# An antibody Fv against a Herbaspirillum DUF5625 family protein

The surface covered by this antibody Fv is a patch of helix, strands and loops, with aromatic side chains set among polar and charged ones. It belongs to a DUF5625 family protein from Herbaspirillum sp. DW155, and the sequence shown may be just one domain of that protein.

Target: MMVKKKLRKIMALVGLAFAAKALAMEGKDEQVSGKIHESRYHTPFPLQKGGEKIDVLVRVEETDRAYGLYLIFVLKQNWPEEKKEALYRLYQGYIAWREPHKPYPVKIRLLIDSVDLKNDVHIDRLVTERSLKFSRDADNGAETWYANALFMERLPAGVYRIRLENAVAVPEIDFMTLFAFEKDNRKY

Starting Fv: VH: EVQLVESGGGLVQPGGSLRLSCAASGYNIRDYETNWVRQAPGKGLEWVGWIHGLFGKTTYAADFKRRFTFSLDTSKSTAYLQMNSLRAEDTAVYYCAKAEENYPLGSLYLDVWGQGTLVTVSS VL: DIQLTQSPSSLSASVGDRVTITCSASQDIDKHLNWYQQKPGKAPKVLIYFADNLQSGVPSRFSGSGSGTDFTLTISSLQPEDFATYYCQQPYGQTDTFGQGTKVEIK

The two are predicted to dock like this:
């Protein structure tokens, strides 16, 4: 099962490490029912300990586009090269394609449920493989977001409950990681 | 949208040098192989080599590794091909192409190509 | 280096014909073989990757098959826009190589 779409939408990164710590400390606020997020939503999703969860409501309005759920690895440009390489090897599994490919370090349970009765969507997946990759540099050059799609498909219009759970501890991921929800704005 | 645009081609004398540019948009050039492929008039495709933007890894076909050098300026989203000691047989259209990967299949292929830039090496 | 030999070097065909092009590798390359189409004055465009996977936006009349050393590109019903040169390519070795090309001409 292959997701073959390219993704380019990465949020600006200035100050994100500080904002991400604040959001991680408030991660439980994302369990508040009734708050419906539009496209371009992101929040900290730490992966070190295992059992971390996301539970949010999102709105899908345009049905002629795919909607993406992403895991984002946040690289800081001021890191030593060895740390940047370590992040990239966790994100991609190799530097050059001809090197041995390391398995994806995460296992993410993903649940997507329609909640407004306009449709009857239920998706339950365990994401264990990399799919799409893309990256974006912050405008100030301080950070780069490296993203993998956990999900990239069209959905009927409506409101959805998105739940993620990190199934395994990944202590090596000691840097910022984010969950993101975003409409794919590429023209087909 | 992903696009590649080559430039810098032209007429050059044998023994001369020329630098080609490959401007990329719609993706981060640092994260992918940029391949160079050339085509002499009326001939087939010939692979020149690739550069990976991350950590500057390169590979060249044997005929080019002494005379051609790849480089990359990620702030300009541009790959470069520096050609030195040019010969008449280097006359060709030069393409750059982005490599794409399919992770579950473990595949690699050239999914987006530029339009090409013509290099003519003649007296 | 891994050599790729295409057959035939050229062919003439009519609209509606079934066209088959072969590519033989000098060693086992698993399914690491791609097919490209090139029209005169244009850049190549990928049709098939990993032997038999159709690129998005490519018509379903194109298909690929094979593994190991012997590979085939098939056009089930040739259309006027399919008159072009076709190349196989392998990224498996330390260096990439292309086949010499197969020119498909209108009869």
């Amino acid at each position: 099962m292959m997701v073959k779409k390219k993704l380019r939408k990465i949020m600006a990164l200035v100050g994100l490490a500080f904002a991400a710590k604040a959001l991680a400390m408030e991660g439980k606020d994302e369990q508040v029912s009734g708050k419906i997020h539009e496209s371009r939503y992101h929040t900290p999703f730490p992966l070190q300990k295992g059992g971390e969860k996301i539970d949010v409501l999102v709105r899908v309005e345009e049905t002629d586009r795919a909607y993406g759920l992403y895991l984002i690895f946040v690289l800081k440009q001021n890191w030593p090269e060895e740390k940047k390489e370590a992040l990239y090897r966790l994100y991609q599994g190799y530097i050059a394609w001809r090197e041995p490919h390391k398995p994806y370090p995460v296992k993410i349970r993903l649940l997507i449920d329609s909640v407004d009765l306009k449709n009857d969507v239920h998706i339950d997946r365990l994401v264990t493989e990399r799919s799409l990759k893309f990256s974006r540099d912050a405008d100030n050059g301080a950070e780069t977001w490296y993203a993998n799609a956990l999900f990239m498909e069209r959905l009927p219009a409506g409101v959805y409950r998105i739940r993620l759970e990190n199934a395994v501890a990944v202590p090596e991921i000691d840097f910022m990681t984010l969950f993101a929800f975003e409409k794919d704005n590429r023209k087909y | 949208e992903v696009q590649l645009v080559e430039s810098g081609g032209g007429l050059v004398q044998p023994g001369g040098s020329l630098r080609l540019s490959c401007a990329a948009s719609g993706y981060n050039i640092r994260d992918y192989e940029t391949n160079w492929v050339r085509q002499a008039p009326g001939k087939g495709l010939e692979w020149v080599g690739w550069i990976h933007g991350l950590f500057g890894k390169t590979t060249y076909a044997a005929d080019f590794k002494r005379r051609f050098t790849f480089s990359l300026d990620t702030s300009k989203s541009t790959a470069y091909l520096q050609m030195n000691s040019l010969r008449a047989e280097d006359t060709a259209v030069y393409y750059c192409a982005k490599a794409e990967e399919n992770y579950p299949l473990g595949s690699l292929y050239l999914d987006v190509w530029g339009q090409g830039t013509l290099v003519t090496v003649s007296s | 280096d891994i050599q790729l030999t295409q057959s035939p070097s050229s062919l003439s065909a009519s609209v509606g014909d079934r066209v088959t092009i072969t590519c033989s590798a000098s060693q086992d390359i698993d399914k690491h073989l791609n097919w490209y189409q090139q029209k005169p004055g244009k850049a190549p465009k990928v049709l098939i990757y990993f032997a038999d996977n159709l690129q998005s936006g490519v018509p379903s009349r194109f298909s690929g098959s094979g593994s190991g050393t012997d590979f085939t590109l098939t056009i089930s019903s040739l259309q006027p826009e399919d008159f072009a040169t076709y190349y196989c390519q392998q990224p498996y070795g330390q260096t990439d190589t292309f086949g010499q090309g197969t020119k498909v001409e209108i009869k």

All structures here are modeled, and every effect on binding is a prediction drawn from them, not a measurement. Numbering runs sequentially along each chain, with no antibody scheme applied. Antibody residues carry the label VH or VL. Each mutant is made from the best design so far, called the parent, and compared with it. The first parent is the starting Fv, which has no reliably modeled position on the target.

## 1. VL P91N

VL P91N, in CDR-L3, is predicted to impair binding. Asparagine adds a polar amide and frees the backbone that proline holds rigid. Neither parent nor mutant docks convincingly, so contacts cannot explain the difference. The proline stays.

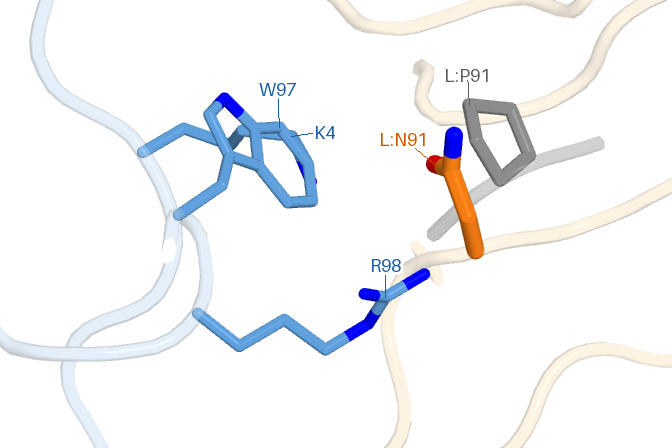
VL P91N near target W97 and R98, with the old side chain in gray, the new one in orange and target residues in blue. In every panel, a dashed line is a polar contact in that particular model; the discussion ignores those that don't recur across predictions.

## 2. VH E101Y

Predicted affinity is lower with VH E101Y, in CDR-H3. The mutation trades a negative charge for a large aromatic ring. The complex remains too uncertain to show which property matters, and the glutamate is kept.

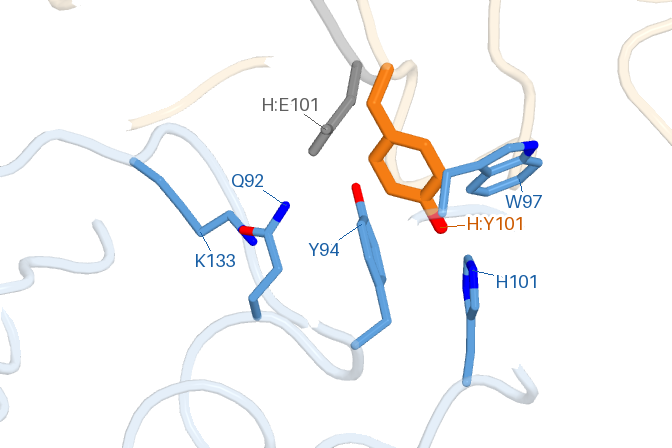
VH E101Y with target Q92, Y94, W97, H101 and K133.

## 3. VH Y103F + VH L108I + VL P91F

VH Y103F + VH L108I + VL P91F gives a predicted loss. CDR-H3 loses a hydroxyl and has an aliphatic side chain rebranched, while a bulky ring replaces the CDR-L3 proline. With no dependable binding geometry on either side, the loss cannot be assigned to any one change. The starting Fv remains the parent.

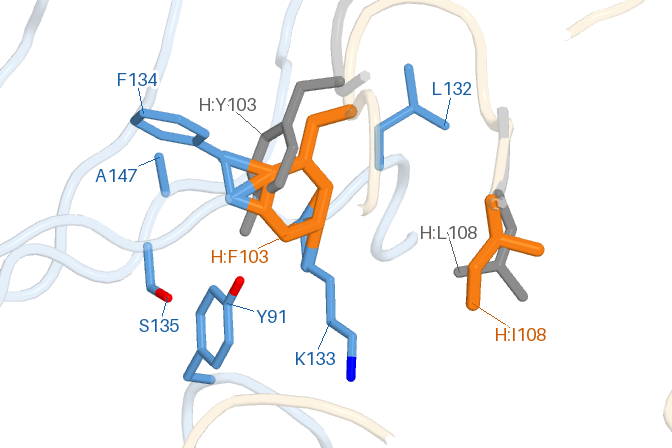
VH Y103F and VH L108I near target Y91, K133, F134 and S135, with the old binder superimposed on the new pose.

## 4. VH H52N + VH D111E + VH V112T

VH H52N + VH D111E + VH V112T is predicted to improve binding greatly. The Fv now takes up a defined position, in which VH N52 of CDR-H2 forms a hydrogen bond with target Q92. Asparagine and glutamine pair naturally, since each amide can both donate and accept.

VH E111 and VH T112, at the end of CDR-H3, make no lasting contact with the target, although they could influence the loop's shape. The new hydrogen bond is a tempting explanation, but this mutant does not isolate it. All three mutations pass into the new parent.

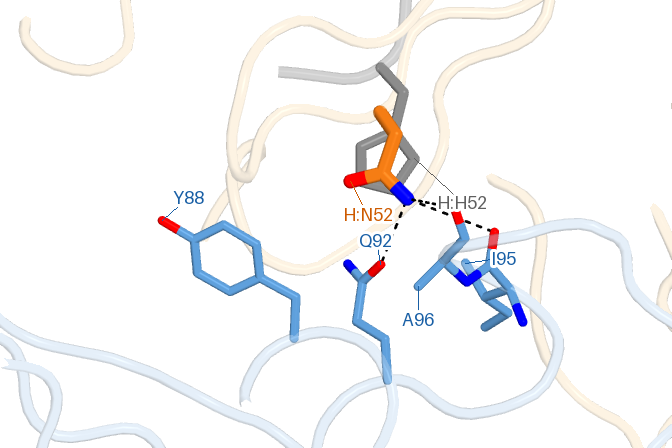
VH H52N with target Y88, Q92, I95 and A96.

## 5. VH S107R

A large predicted loss follows VH S107R, in CDR-H3. The parent's serine has no steady partner on the target, yet with arginine in its place the Fv can no longer be positioned with confidence. A long, positively charged side chain may crowd the loop or disturb its fold. The parent is unchanged.

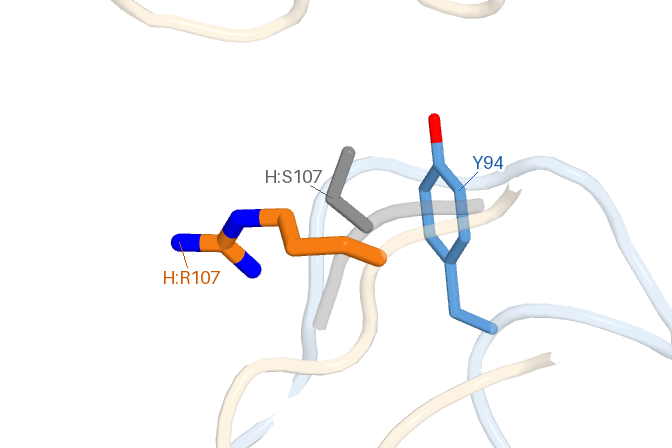
VH S107R near target Y94, with the mutant superimposed on the parent's pose.

## 6. VH R30K + VH L54D + VH P104E

With VH R30K + VH L54D + VH P104E, predicted affinity is lower. In CDR-H1, lysine preserves the salt bridge from VH R30 to target D137 but drops the hydrogen bond to target S135. In CDR-H2, VH L54 lies against target Y88, Q92 and Y146. Aspartate still meets the tyrosines and forms hydrogen bonds with them, but leaves the glutamine. In CDR-H3, VH P104 rests against target E129, which the glutamate only brushes.

The Fv also shifts. VH N28 gains a hydrogen bond to target S135, and VH W50 and VH F55 reach target A96 and K84, respectively. However, VH D31 loses its hold on target Y91 and its backbone hydrogen bond to target Q92. That disruption, or the cost of stripping water from an aspartate among aromatic rings, may outweigh the new bonds. The mutant is set aside.

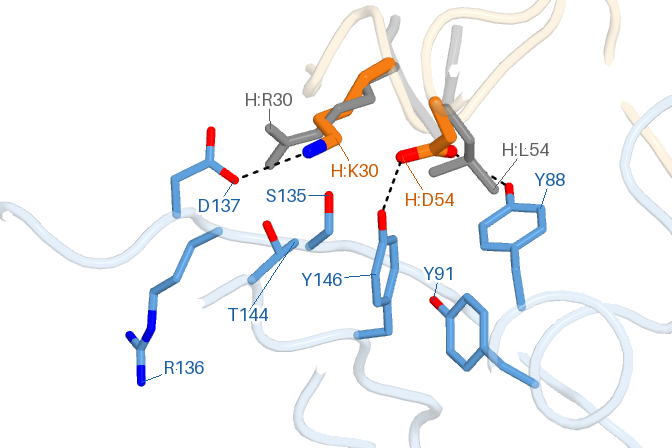
VH L54D and VH R30K with target Y88, Y91, S135, D137 and Y146.

## 7. VH N52L

VH N52L leaves predicted affinity essentially unchanged. Leucine gives up the hydrogen bond to target Q92 and instead makes nonpolar contact with target I95. As the Fv shifts, VH F55 and VH K57 also meet that isoleucine, and VH F55 reaches target K84. In exchange, VH N28 loses its hydrogen bond to the backbone of target S135, and VH D31 parts from target Y91.

Added packing in CDR-H2 appears to offset the lost contacts, so the bond to target Q92 is evidently replaceable. The parent keeps its asparagine.

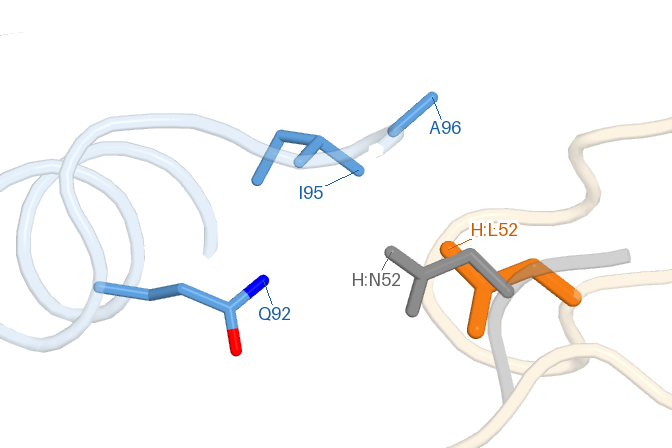
VH N52L with target Q92, I95 and A96.

## 8. VH N52L + VH Y103F + VH G106R

No real change in binding is predicted for VH N52L + VH Y103F + VH G106R. Leucine again swaps target Q92 for I95, with the same kind of shift as in mutant 7. In CDR-H3, VH Y103 lies along target R130 and S131 and forms a hydrogen bond with target K133. Phenylalanine, lacking the hydroxyl, keeps only the R130 contact.

VH R106 reaches target H101, where glycine had no steady contact. In this shifted arrangement the CDR-H3 changes are either individually neutral or cancel out. None is carried forward.

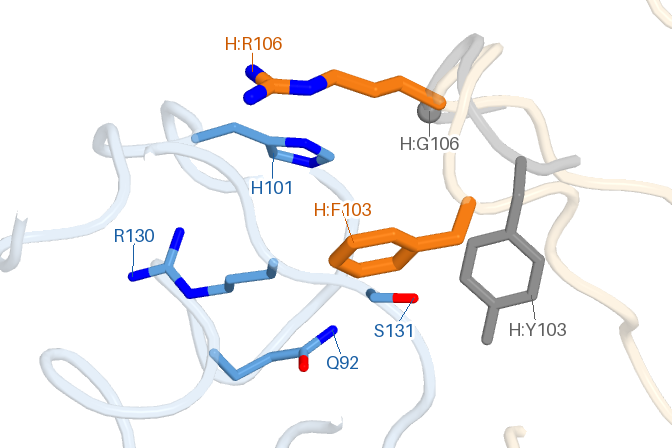
VH Y103F and VH G106R with target Q92, H101, R130 and S131, the old binder superimposed on the new pose.

## 9. VH G53L + VH Y103F + VL T95S

VH G53L + VH Y103F + VL T95S brings a predicted gain. VH F103 gives up tyrosine's hydrogen bond to target K133 and its contact with target S131, and sits against target R130 and K133. The long hydrocarbon stems of arginine and lysine can make a good seat for an aromatic ring.

Neither VH position 53, in CDR-H2, nor VL position 95, in CDR-L3, touches the target consistently before or after mutation. Nearby, though, VH R30 adds packing and a hydrogen bond to the backbone at target S135, and VL Q94 meets target R98. Indirect effects on the loops are plausible, especially as VH Y103F also appears in mutants 3 and 8 without a predicted gain. The three mutations enter the parent together.

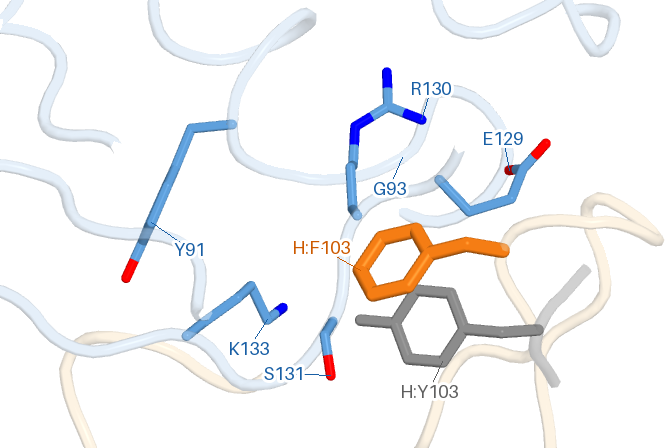
VH Y103F with target G93, E129, R130, S131 and K133.

## 10. VH Y27E + VH W50Q + VL D96E

Predicted affinity is far lower for VH Y27E + VH W50Q + VL D96E, and the Fv no longer docks reliably. In the parent, target R98 lies against VH W50 of CDR-H2 and forms a salt bridge with VL D96 of CDR-L3. Glutamine removes the broad aromatic face, while glutamate keeps the charge but extends its reach, so both partners of the arginine change at once.

VH Y27 has no steady target contact but may support CDR-H1 from within. Any of these changes could be responsible, and all are discarded.

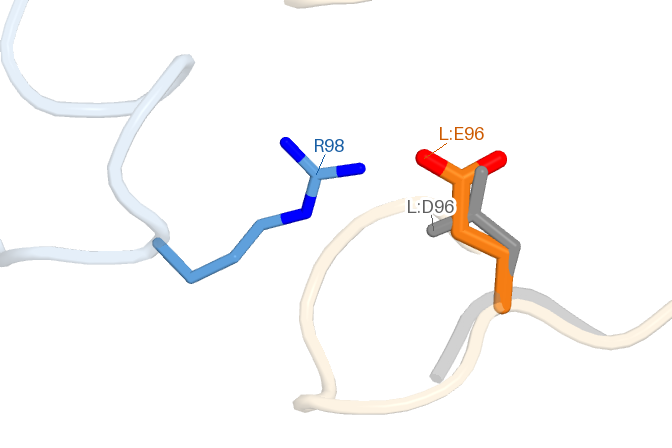
VL D96E beside target R98, with the mutant superimposed on the parent's pose.

## 11. VH G106R

VH G106R is predicted to impair binding severely. The parent's glycine only grazes target I95 and H101, and the arginine mutant has no dependable position on the target.

The same mutation is tolerated in mutant 8, so arginine is not simply forbidden here. That mutant carries VH L52, lacks VH L53 and VL S95, and sits differently, which may give the side chain room that it lacks now. Glycine is retained.

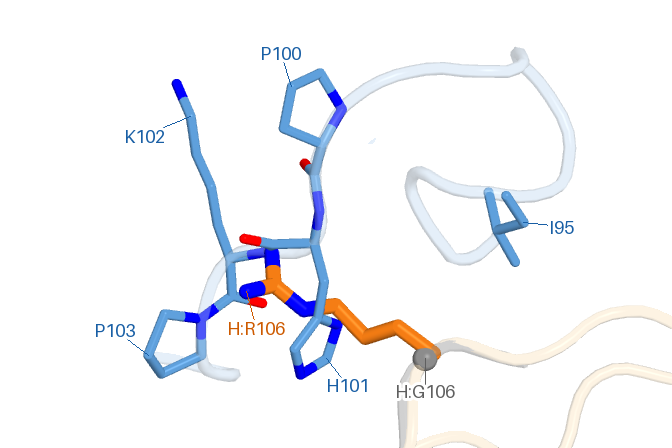
VH G106R near target I95, P100, H101 and K102, with the mutant superimposed on the parent's pose.

## 12. VH P104E

On its own, VH P104E is predicted to improve binding. Proline's packing against target E129 gives way to glancing contact with target E129 and H101, which does not explain the gain. Releasing the proline's constraint on CDR-H3 may help, as may a negative charge near a surface rich in basic residues.

The predicted loss in mutant 6, which includes this mutation, may therefore stem from its companions or from the different parent. VH E104 joins the parent.

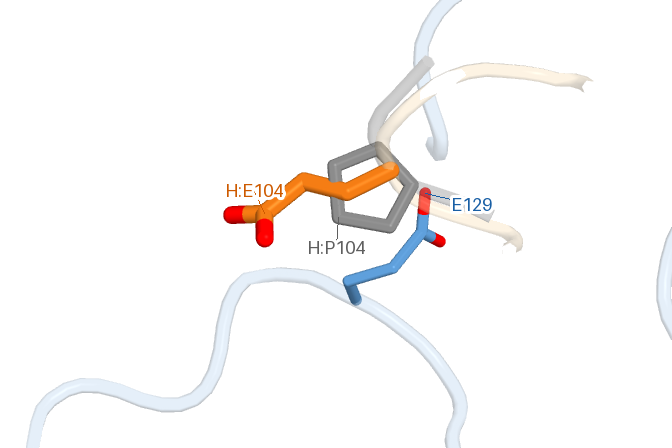
VH P104E beside target E129.

## 13. VH L105G

The result of VH L105G is a predicted loss. Leucine and glycine alike only skim target H101, but contacts change elsewhere. VH F103 leaves target Q92 and S131, and VH D31 exchanges its backbone hydrogen bond to target K133 for simple packing. VH Y32 gains a hydrogen bond to the backbone of that lysine, and VH F55 meets target R89.

Glycine probably loosens CDR-H3, unsettling the nearby phenylalanine. The leucine stays.

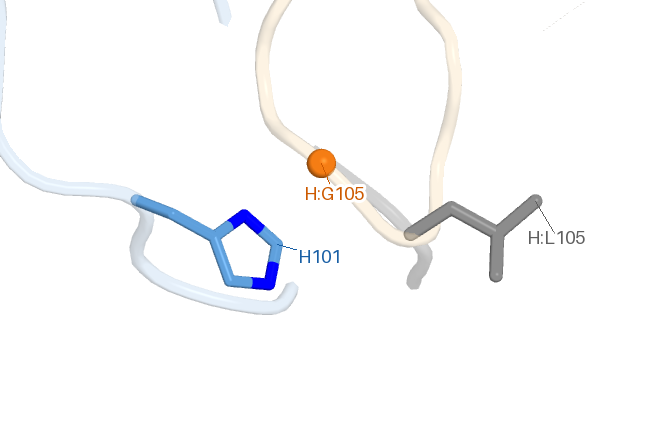
VH L105G beside target H101, with the old binder superimposed on the new pose.

## 14. VH G26S + VH R30K + VH D31S

VH G26S + VH R30K + VH D31S, all in CDR-H1, produces a large predicted loss, and the docked position becomes uncertain. In the parent, VH G26 just reaches target R186, while VH R30 engages target S135, R136 and D137. VH D31 forms hydrogen bonds with target Y91 and S135, lies against target F134, and bonds through backbone to target Q92 and K133.

Serine is shorter than aspartate and uncharged, so it probably cannot sustain this network linking helix and strand. Lysine also offers fewer hydrogen-bond donors than arginine, and replacing glycine may strain the loop. The effects are not separated, and the parent stands.

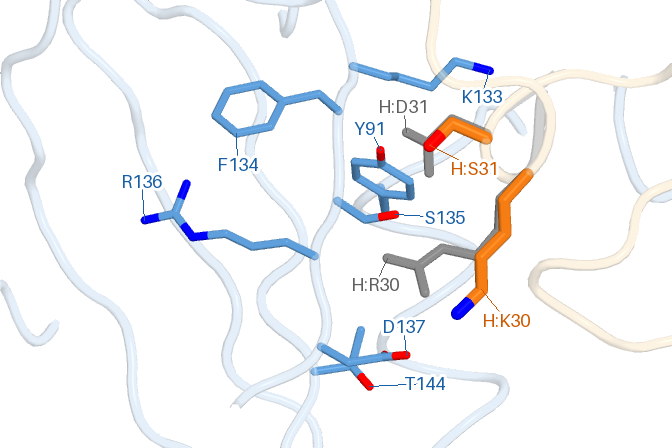
VH D31S and VH R30K with target Y91, K133, F134, S135 and D137, the mutant superimposed on the parent's pose.

## The best design

Mutant 12 is the best overall, carrying VH H52N + VH G53L + VH Y103F + VH P104E + VH D111E + VH V112T + VL T95S. Its predicted affinity is far higher than that of the starting Fv, although the modeled interface is only moderately certain.

Final Fv: VH: EVQLVESGGGLVQPGGSLRLSCAASGYNIRDYETNWVRQAPGKGLEWVGWINLLFGKTTYAADFKRRFTFSLDTSKSTAYLQMNSLRAEDTAVYYCAKAEENFELGSLYLETWGQGTLVTVSS VL: DIQLTQSPSSLSASVGDRVTITCSASQDIDKHLNWYQQKPGKAPKVLIYFADNLQSGVPSRFSGSGSGTDFTLTISSLQPEDFATYYCQQPYGQSDTFGQGTKVEIK

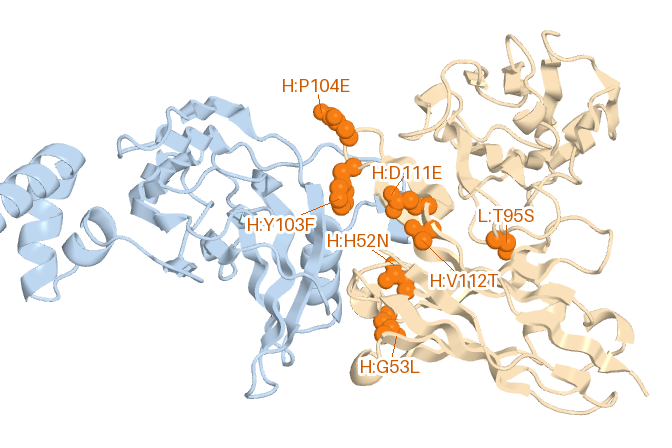
The whole final complex, with the target in pale blue, the binder in pale orange and side chains that differ from the start as orange spheres.

## What the target wants from a binder

The predictions favor a polar CDR-H1 along the target strand from K133 to D137. VH R30 supplies a positive charge for target D137, VH D31 connects target S135 with Y91, and VH N28 bonds to the strand's backbone. In CDR-H2, they favor hydrophobic side chains, with VH L54 against target Y88, Y91 and Y146, and VH F55 against target Y88 and W97. VH position 52 accepts either an amide for target Q92 or a leucine for target I95.

The target's basic residues are met by acids and rings. Target R98 pairs with VH E33 and VL D96, lies against VH W50 and bonds to the backbone of VL P91. Target K133 pairs with VH E101 and is flanked by VH Y32 and VH F103. VH L108 and VL H32 cover target I95. These preferences come largely from modeled contacts and combined mutations, with few tested singly.

Single mutations show that residues with little target contact also matter. The predictions favor glutamate over proline at VH 104 and leucine over glycine at VH 105. They argue against arginine at VH 107 and, in the preferred arrangement, at VH 106. They also counsel against changing VH R30 and VH D31 together, or altering several partners of target R98 at once.